# Side-chain changes in a minibinder against a TetR family regulator

The target is a TetR family regulatory protein from Bacillota, possibly a single domain of it: MNKSESKYFATAARMDEAFLALLDKKNFAYITVKEICEVAGVNRSTFYLHYETMADLLSESVSHMNEQFLAHMEKDTDAFVTKLRDCPLDELYLITPEYLTPYLGYIEQHKRLFCTATENAAVLEMDKSYERMLRHVFTPILDRYGVPE

The starting binder has 93 residues: SKLAKKKGKLTKKEKKELKKERKNFRRNKKAKNQAIRAINQLIKIIEEILEKIGDNEDYEEQRKEYEEILKELKEMKEEIIENIAEKAKEVYG

Computed backbone of the complex, before any changes:
């Protein structure tokens, strides 16, 4: 990766971090491009190089969160499967919560972003079947281990 | 969309609308593919649990629960794949 691409992605990461910090404090509807730029330490032309709208930023932030979650899940699955194979059958219940604990922590850490995305589905132009599929991916995990929402 | 199927030259406004529809499709497709990846990991885990339980009668109730979950996951995956194909046809013909 060359220097221009590295700076481009580093700048996007700073704006994403600014966005997540602002989401902890206030509703997505009240977060402005000006605020993102001020917190991230970039000018408005830099924002518009990456995004057309605040909705584009929200969509990319959710996509990035999902990618990070999947990377953790995919990385750890082989080790977990090995533990499943070696586990006595009557101890299987001890291992399934252990597998999910890191992912539950990750979801809790990003809960505000996840909720914001579902609340703003129309702004993100999500179709209804996509929104339902997203919920069905996480519902078995959340229901099984009693995580709120 | 009707614009993706329209014969003849699109107006400047119609080209912009079609471009927006295709951008939205690509964004949703990326998210749907991310969901498929998560479903595949869950299927892998459930299949290993079912292999471990085998035909053990002491665990027949748990076996039925996992088999139902596995069936639902596979059906959901198939629905997502079909939905991507249907939406692609709507925006690209």
């Amino acid at each position: 990766m060359n220097k221009s691409e590295s700076k481009y992605f580093a700048t996007a990461a700073r704006m994403d971090e600014a966005f997540l910090a602002l989401l902890d404090k206030k509703n997505f509807a009240y977060i402005t491009v000006k605020e993102i730029c001020e917190v991230a330490g970039v000018n408005r032309s830099t924002f518009y190089l990456h995004y057309e709208t605040m909705a584009d930023l929200l969509s990319e932030s959710v996509s990035h969160m999902n990618e990070q979650f999947l990377a953790h899940m995919e990385k750890d699955t082989d080790a977990f499967v090995t533990k499943l194979r070696d586990c006595p059958l009557d101890e299987l219940y001890l291992i399934t919560p252990e597998y999910l604990t890191p992912y539950l922590g990750y979801i809790e850490q990003h809960k505000r972003l996840f909720c914001t995305a579902t609340e703003n589905a129309a702004v993100l132009e999500m179709d209804k079947s996509y929104e339902r599929m997203l919920r069905h991916v996480f519902t078995p995990i959340l229901d099984r281990y009693g995580v709120p929402e | 969309s009707k614009l993706a199927k329209k014969k003849g030259k699109l107006t400047k406004k119609e080209k912009k609308e079609l471009k927006k529809e295709r951008k939205n499709f690509r964004r949703n497709k990326k998210a749907k593919n991310q969901a498929i990846r998560a479903i595949n990991q869950l299927i892998k885990i459930i299949e290993e649990i079912l292999e471990k339980i085998g035909d053990n009668e002491d665990y027949e109730e748990q076996r039925k629960e996992y088999e139902e979950i596995l069936k639902e996951l596979k059906e959901m995956k198939e629905e997502i794949i079909e939905n991507i194909a249907e939406k692609a046809k709507e925006v690209y013909g």

The site is mostly helical, and the binder's first helix runs along it. Binder lysines and arginines meet acidic target residues such as Asp56, Glu67 and Glu74, while binder Leu42, Ile45 and Ile49 cover a nonpolar stretch that includes target Met73, Phe80 and Leu84. A loop and the second helix add peripheral contacts.

All structures and binding outcomes here come from computation, with nothing measured experimentally. Each mutant is compared with the parent sequence, meaning the best design so far, and its changes carry forward only if it improves on that parent.

## L42M and Y59H

With L42M and Y59H together, predicted binding is much weaker. In the parent sequence, binder Leu42 rests against target Met73 and Ile141, and Tyr59 in the binder's loop lies against target Leu89. The mutant cannot be placed reliably on the target. A more flexible methionine or a smaller, more polar histidine could loosen these nonpolar contacts, but their effects cannot be separated.

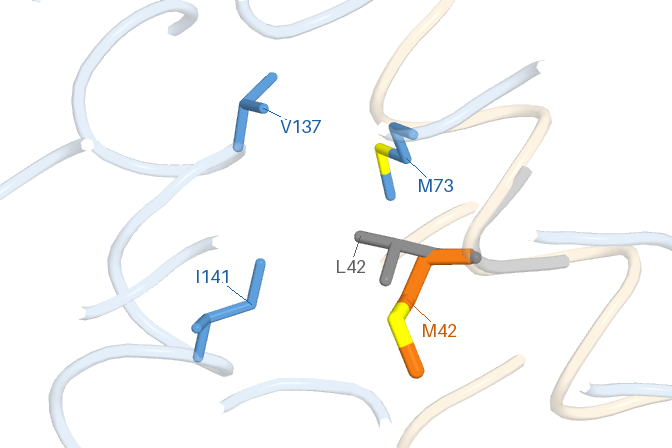
L42M overlaid on the parent's pose, with the old side chain gray, the new one orange, and target Met73, Val137 and Ile141 blue. Dashes in these pictures mark polar contacts in a single prediction; the discussion ignores those that don't recur across predictions.

## A31R and E48N

The pair A31R and E48N is predicted to diminish binding sharply. On the first helix, binder Ala31 sits against target Tyr130, while Glu48 forms a salt bridge with target Arg85 and lies along Val81 and Leu84. No dependable arrangement emerges for the mutant. Asparagine gives up both charge and reach, and arginine may be hard to accommodate where alanine sits.

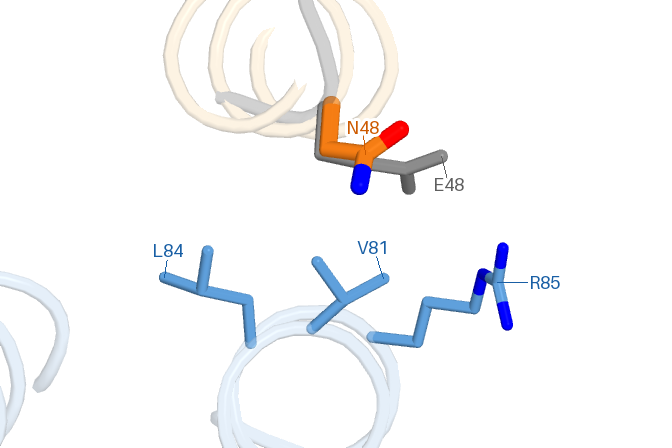
E48N superimposed on the parent's pose, beside target Val81, Leu84 and Arg85.

## I69M

I69M leaves computed binding about the same. Ile69, on the binder's second helix, only grazes target Arg144, whereas methionine settles against target Ile141. That extra nonpolar contact apparently adds little, and the change is not kept.

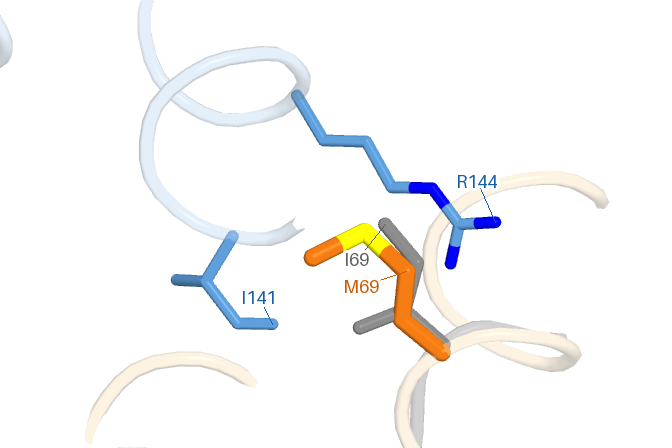
I69M with target Ile141 and Arg144.

## I45M and K52I

Computed binding goes far down with I45M and K52I. Binder Ile45 normally nestles against target Thr77, Phe80 and Tyr99. Near the end of the same helix, Lys52 donates hydrogen bonds to the backbone of target Leu84, Arg85 and Cys87. Isoleucine's side chain cannot make those bonds, which is a plausible cause, although the mutant's placement is uncertain and methionine may also fit poorly.

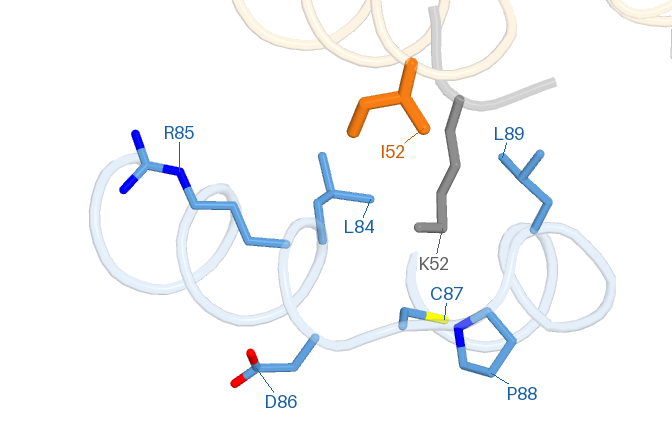
K52I beside the target segment from Leu84 to Leu89.

## R37N and K52Y

Combining R37N with K52Y gives a much poorer predicted binder. Binder Arg37 pairs with target Glu67 and Glu74 and lies over Leu70, a role that short, neutral asparagine is unlikely to fill. Tyrosine, in turn, cannot reproduce the way the Lys52 amine bonds to several target backbone carbonyls. With no trustworthy model of the mutant complex, either loss could be responsible.

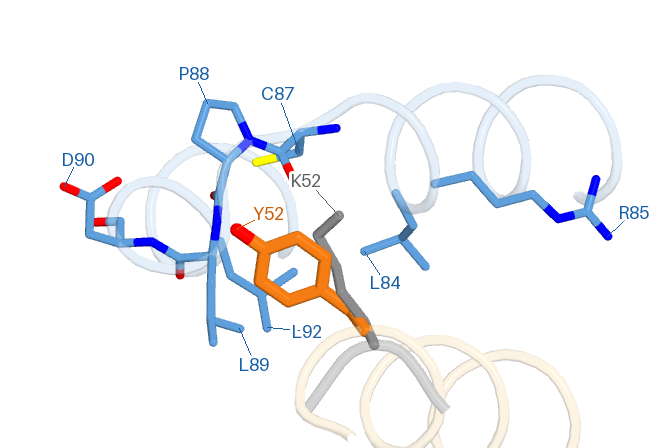
K52Y laid onto the parent's pose, near target Leu84, Arg85, Cys87 and Leu89.

## Q34L and I80E

Predicted binding is essentially unchanged by Q34L and I80E. Binder Gln34 hydrogen-bonds to target Glu67 and the backbone of Ser63, while leucine merely leans on Glu67. On the second helix, position 80 trades a faint contact with target Met133 for one with Ser129. The salt bridge from binder Arg37 to target Glu67 also goes, as does the contact between binder Ile39 and target Val137. The contacts do not explain why these losses cost so little.

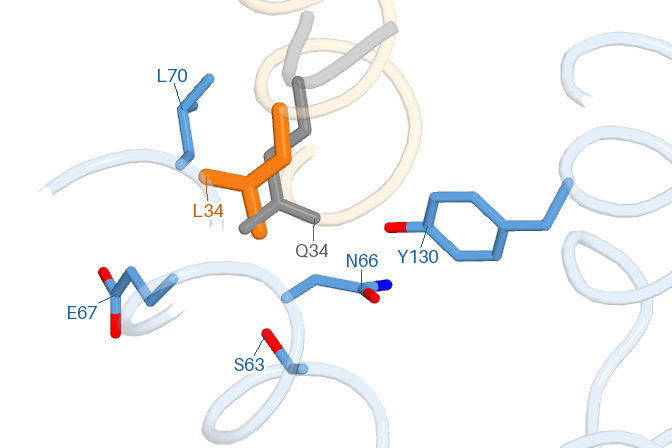
Q34L among target Ser63, Asn66, Glu67 and Leu70.

## K30L and Y66W

For K30L with Y66W, predicted binding is weaker. Both binder positions make hydrogen bonds in the parent sequence, Lys30 on the first helix to target Ser63 and Tyr66 on the second to target Arg144. Leucine has no polar tip, and tryptophan is bulkier and lacks the hydroxyl. Lost polar contacts may therefore matter, though the mutant's position is unresolved.

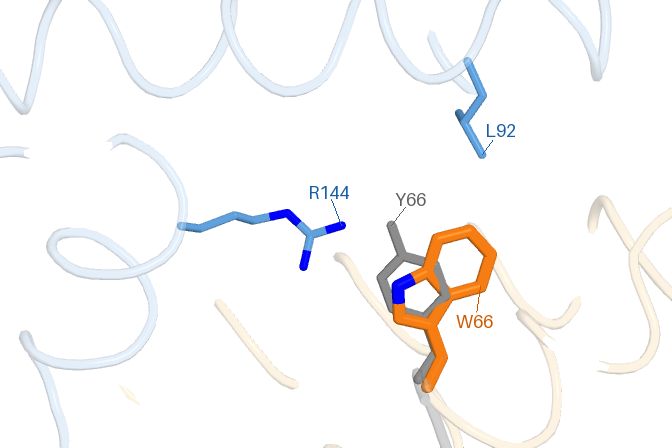
Y66W overlaid on the parent's pose, with target Leu92 and Arg144.

## K32A

K32A makes no real difference to computed binding. Alanine at this first-helix position drops the salt bridge to target Asp127, and the binder shifts. Its Ala31 and Ile39 leave target Tyr130 and Val137, while its Tyr66, Ile69 and Glu72 pick up target Tyr145, Ile141 and Arg132, respectively. These second-helix gains may offset the losses.

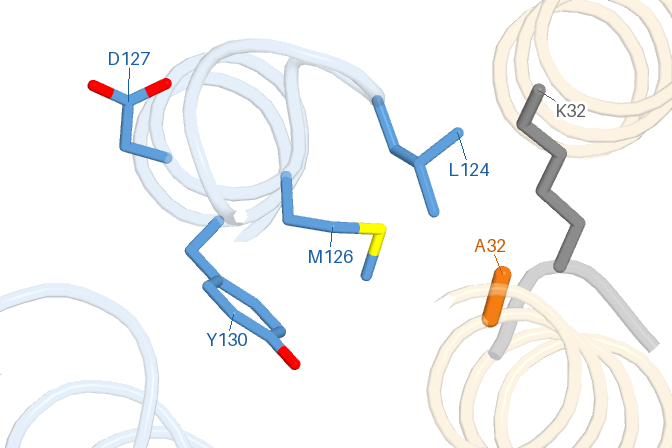
K32A near target Leu124, Met126, Asp127 and Tyr130.

## K32I and I53V

Together, K32I and I53V are predicted to diminish binding. Isoleucine cannot keep the salt bridge to target Asp127, and valine shortens a binder residue that only brushes target Leu89. The mutant has no well-defined placement. Since K32A tolerates losing the same bridge, the branched shape of isoleucine or the change at 53 seems the likelier cause.

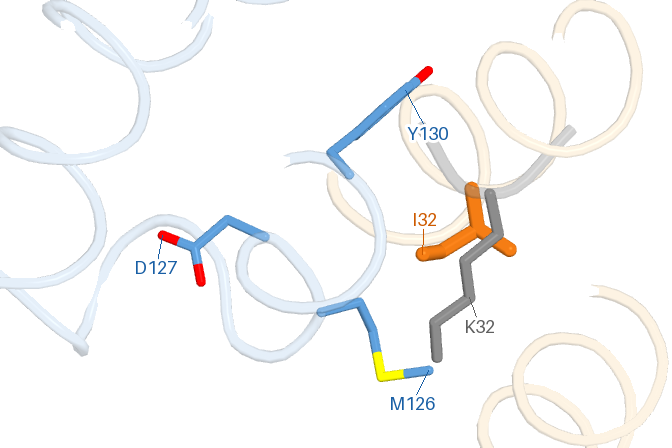
K32I with target Met126, Asp127 and Tyr130.

## A38K

With A38K alone, computed binding goes down steeply. Ala38, on the binder's first helix, is just within reach of target Leu70, Met73 and Val137. The lysine mutant yields no reliable complex, probably because burying a charge among these nonpolar side chains costs too much lost hydration.

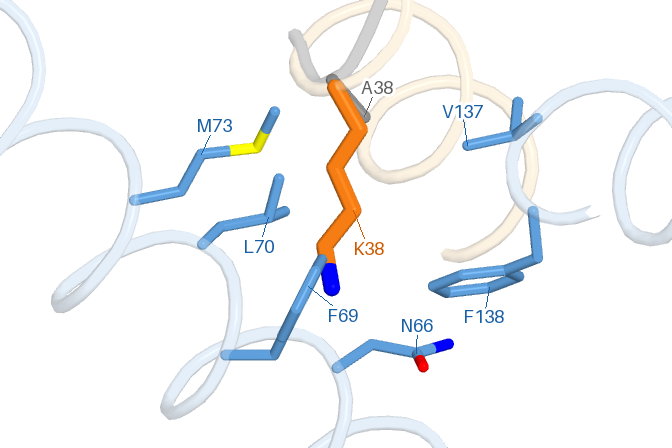
A38K superimposed on the parent's pose, among target Phe69, Leu70, Met73, Val137 and Phe138.

## A38F

A38F is predicted to boost binding, and this mutant becomes the parent sequence. Where alanine hardly reaches the target, the ring contacts target Phe69, Leu70, Met73, Met133, Val137 and Phe138. Binder Ile39 moves from target Val137 to Met133, and binder Ala31 loses target Tyr130. Read alongside A38K, this suggests an underfilled hydrophobic pocket that rewards added bulk if it is nonpolar.

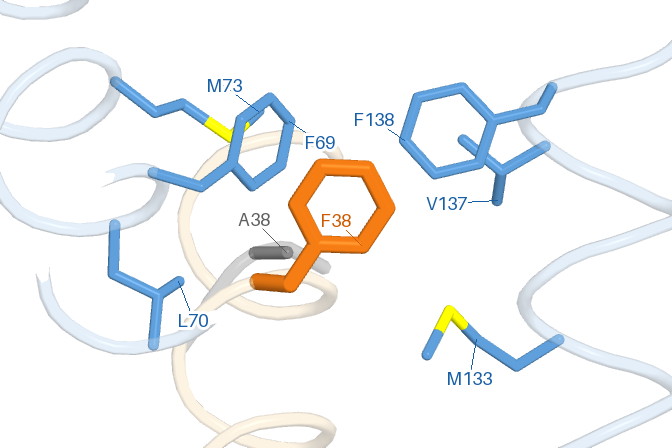
A38F among target Phe69, Leu70, Met73, Met133, Val137 and Phe138.

## E72K

Computed binding holds about level with E72K. Glu72 on the binder's second helix only skims target His136, and lysine finds no lasting partner, although binder Met76 gains a contact with target Val137. The charge reversal is probably tolerated because this position is so lightly engaged in the parent.

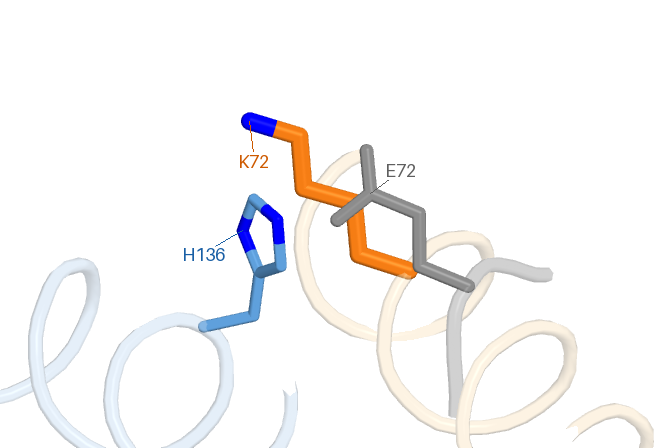
E72K beside target His136.

## N24R and Q41L

Predicted binding is stronger with N24R and Q41L, so both join Phe38 in the parent sequence. Binder position 24 has no persistent target contact before or after. Leu41 keeps glutamine's contacts with target Met73 and Glu74 and adds Thr77, plausibly extending the nonpolar patch one helical turn from Phe38.

Elsewhere, binder Arg27 gains a salt bridge to target Glu60 and loses its hydrogen bond to Ser59, while binder Lys23 and Lys30 lose polar links to target Glu52 and Ser63. Leucine offers the more direct explanation, but neither change is tested alone.

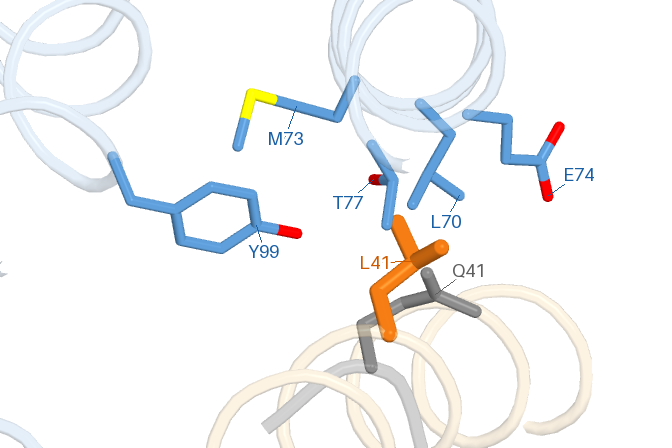
Q41L with target Leu70, Met73, Glu74, Thr77 and Tyr99.

## L41I and E48L

The mutant carrying L41I and E48L is a far poorer predicted binder. Binder Ile41 still meets target Met73 and Glu74 but misses Thr77. Leu48 lies against target Val81, Leu84 and Arg85, without glutamate's salt bridge to Arg85. Binder Lys52 and Met76 also lose packing with target Cys87 and Arg132. The missing charge pair, isoleucine's branching close to the backbone, or both may account for the drop.

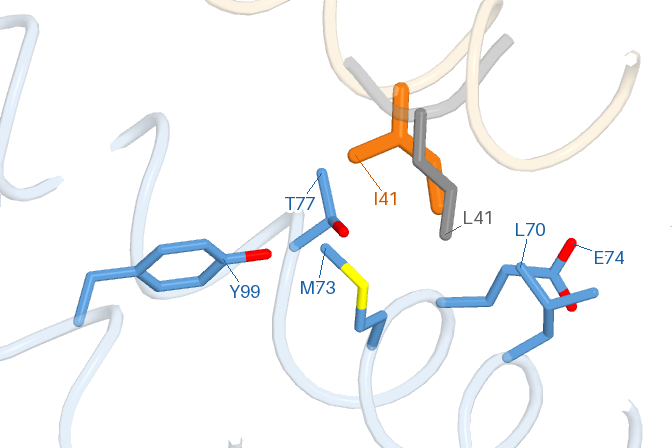
L41I near target Met73, Glu74 and Thr77.

## K20R and A31L

Computed binding goes up with K20R and A31L, and both are carried forward. Binder Ala31 has only a glancing contact with target Ser63 in this parent, whereas leucine fits among target Ser59, Val62, Ser63, Leu124 and Met126. Arg20 touches target Glu52 less than lysine does. The gain therefore probably comes from leucine filling a partly hydrophobic hollow, though no single mutant confirms it.

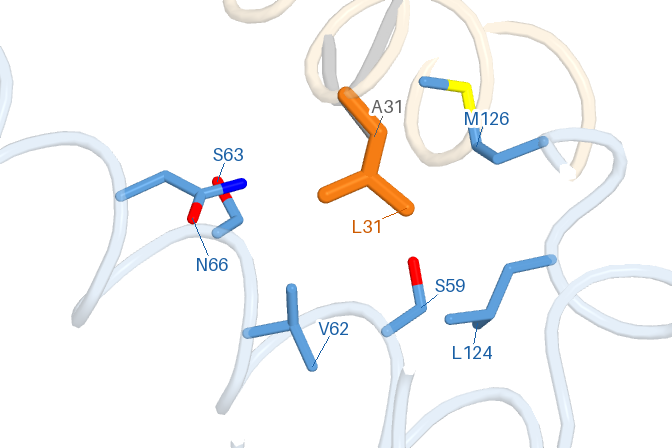
A31L among target Ser59, Val62, Ser63, Leu124 and Met126.

## R37Y and L41T

R37Y plus L41T makes predicted binding much weaker. Binder Arg37's salt bridges to target Glu67 and Glu74 vanish, along with Leu41's contacts with target Met73, Glu74 and Thr77, and neither replacement finds a stable partner. The binder shifts, separating its Lys30 from target Glu60 and its Leu31 from target Leu124. Removing two neighboring supports at once may unseat the helix.

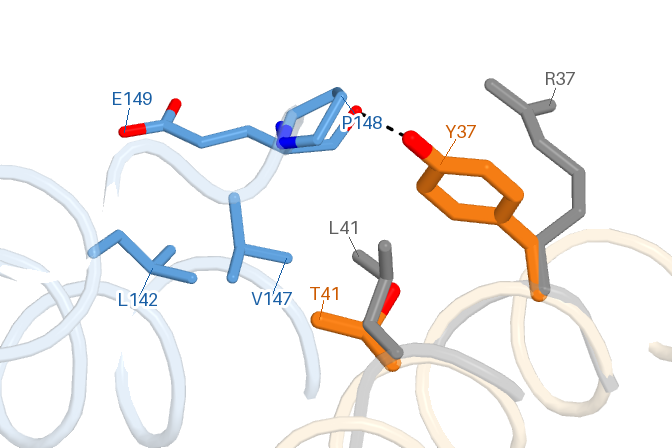
L41T and R37Y, with the old binder laid onto the new pose and target Leu142, Val147, Pro148 and Glu149 drawn.

## K87R

K87R has little if any effect on predicted binding and is not kept. On the binder's second helix, arginine turns a marginal contact with target Glu125 into a salt bridge. Binder Ile53 gains target Leu92, while Ile39 loses target Met133. A charge pair on a target loop may be worth little when water competes for both partners.

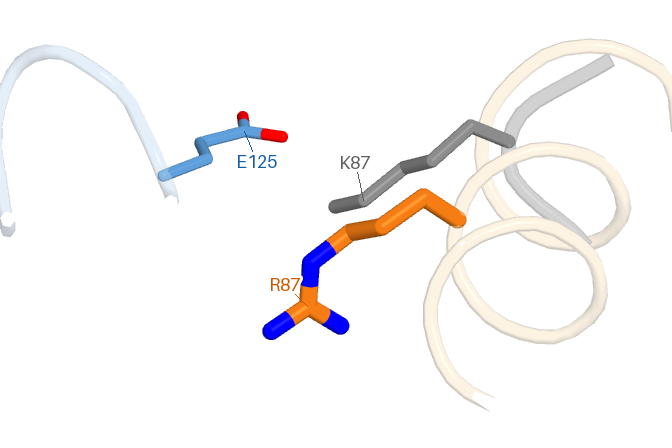
K87R beside target Glu125.

## What this target wants from a binder

The best design carries K20R, N24R, A31L, A38F and Q41L. Its predicted binding is far stronger than that of the starting design, and its interface is modelled with confidence.

Its sequence is: SKLAKKKGKLTKKEKKELKRERKRFRRNKKLKNQAIRFINLLIKIIEEILEKIGDNEDYEEQRKEYEEILKELKEMKEEIIENIAEKAKEVYG

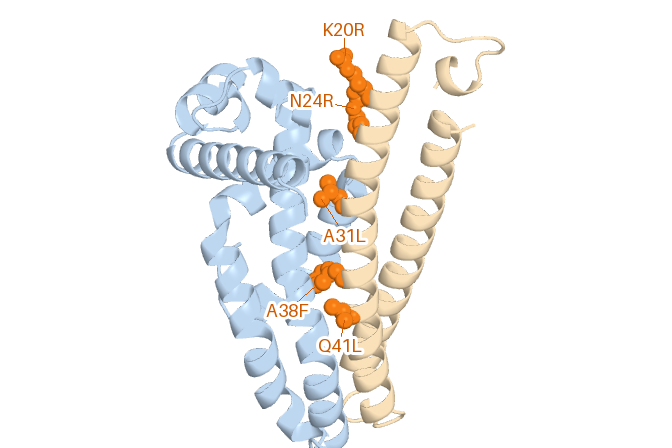
The whole final complex, with the target pale blue, the binder pale orange and side chains that differ from the start as orange spheres.

The predictions favor a first helix that fills the target's nonpolar hollows. The clearest case is phenylalanine at binder position 38, facing target Phe69, Met73, Met133 and Phe138. Leucines at 31 and 41 also appear favorable, though each arrives with a second change. Binder Ile45 and Ile49 continue this stripe toward target Phe80 and Leu84.

Around that core, the predictions favor keeping long, charged binder side chains: Arg27 for target Asp56 and Glu60, Arg37 for target Glu67 and Glu74, Glu48 for target Arg85, and Lys52 for the target backbone near Cys87. Arg27 is never varied, but every mutant replacing one of the other three is a much poorer predicted binder, always with another change present.

The plainest thing to avoid is lysine at 38. Paired changes also cast suspicion on arginine at 31, isoleucine or threonine at 41, and methionine at 42 or 45. Single changes at second-helix positions 69, 72 and 87 leave computed binding about where it is, even when they add a contact.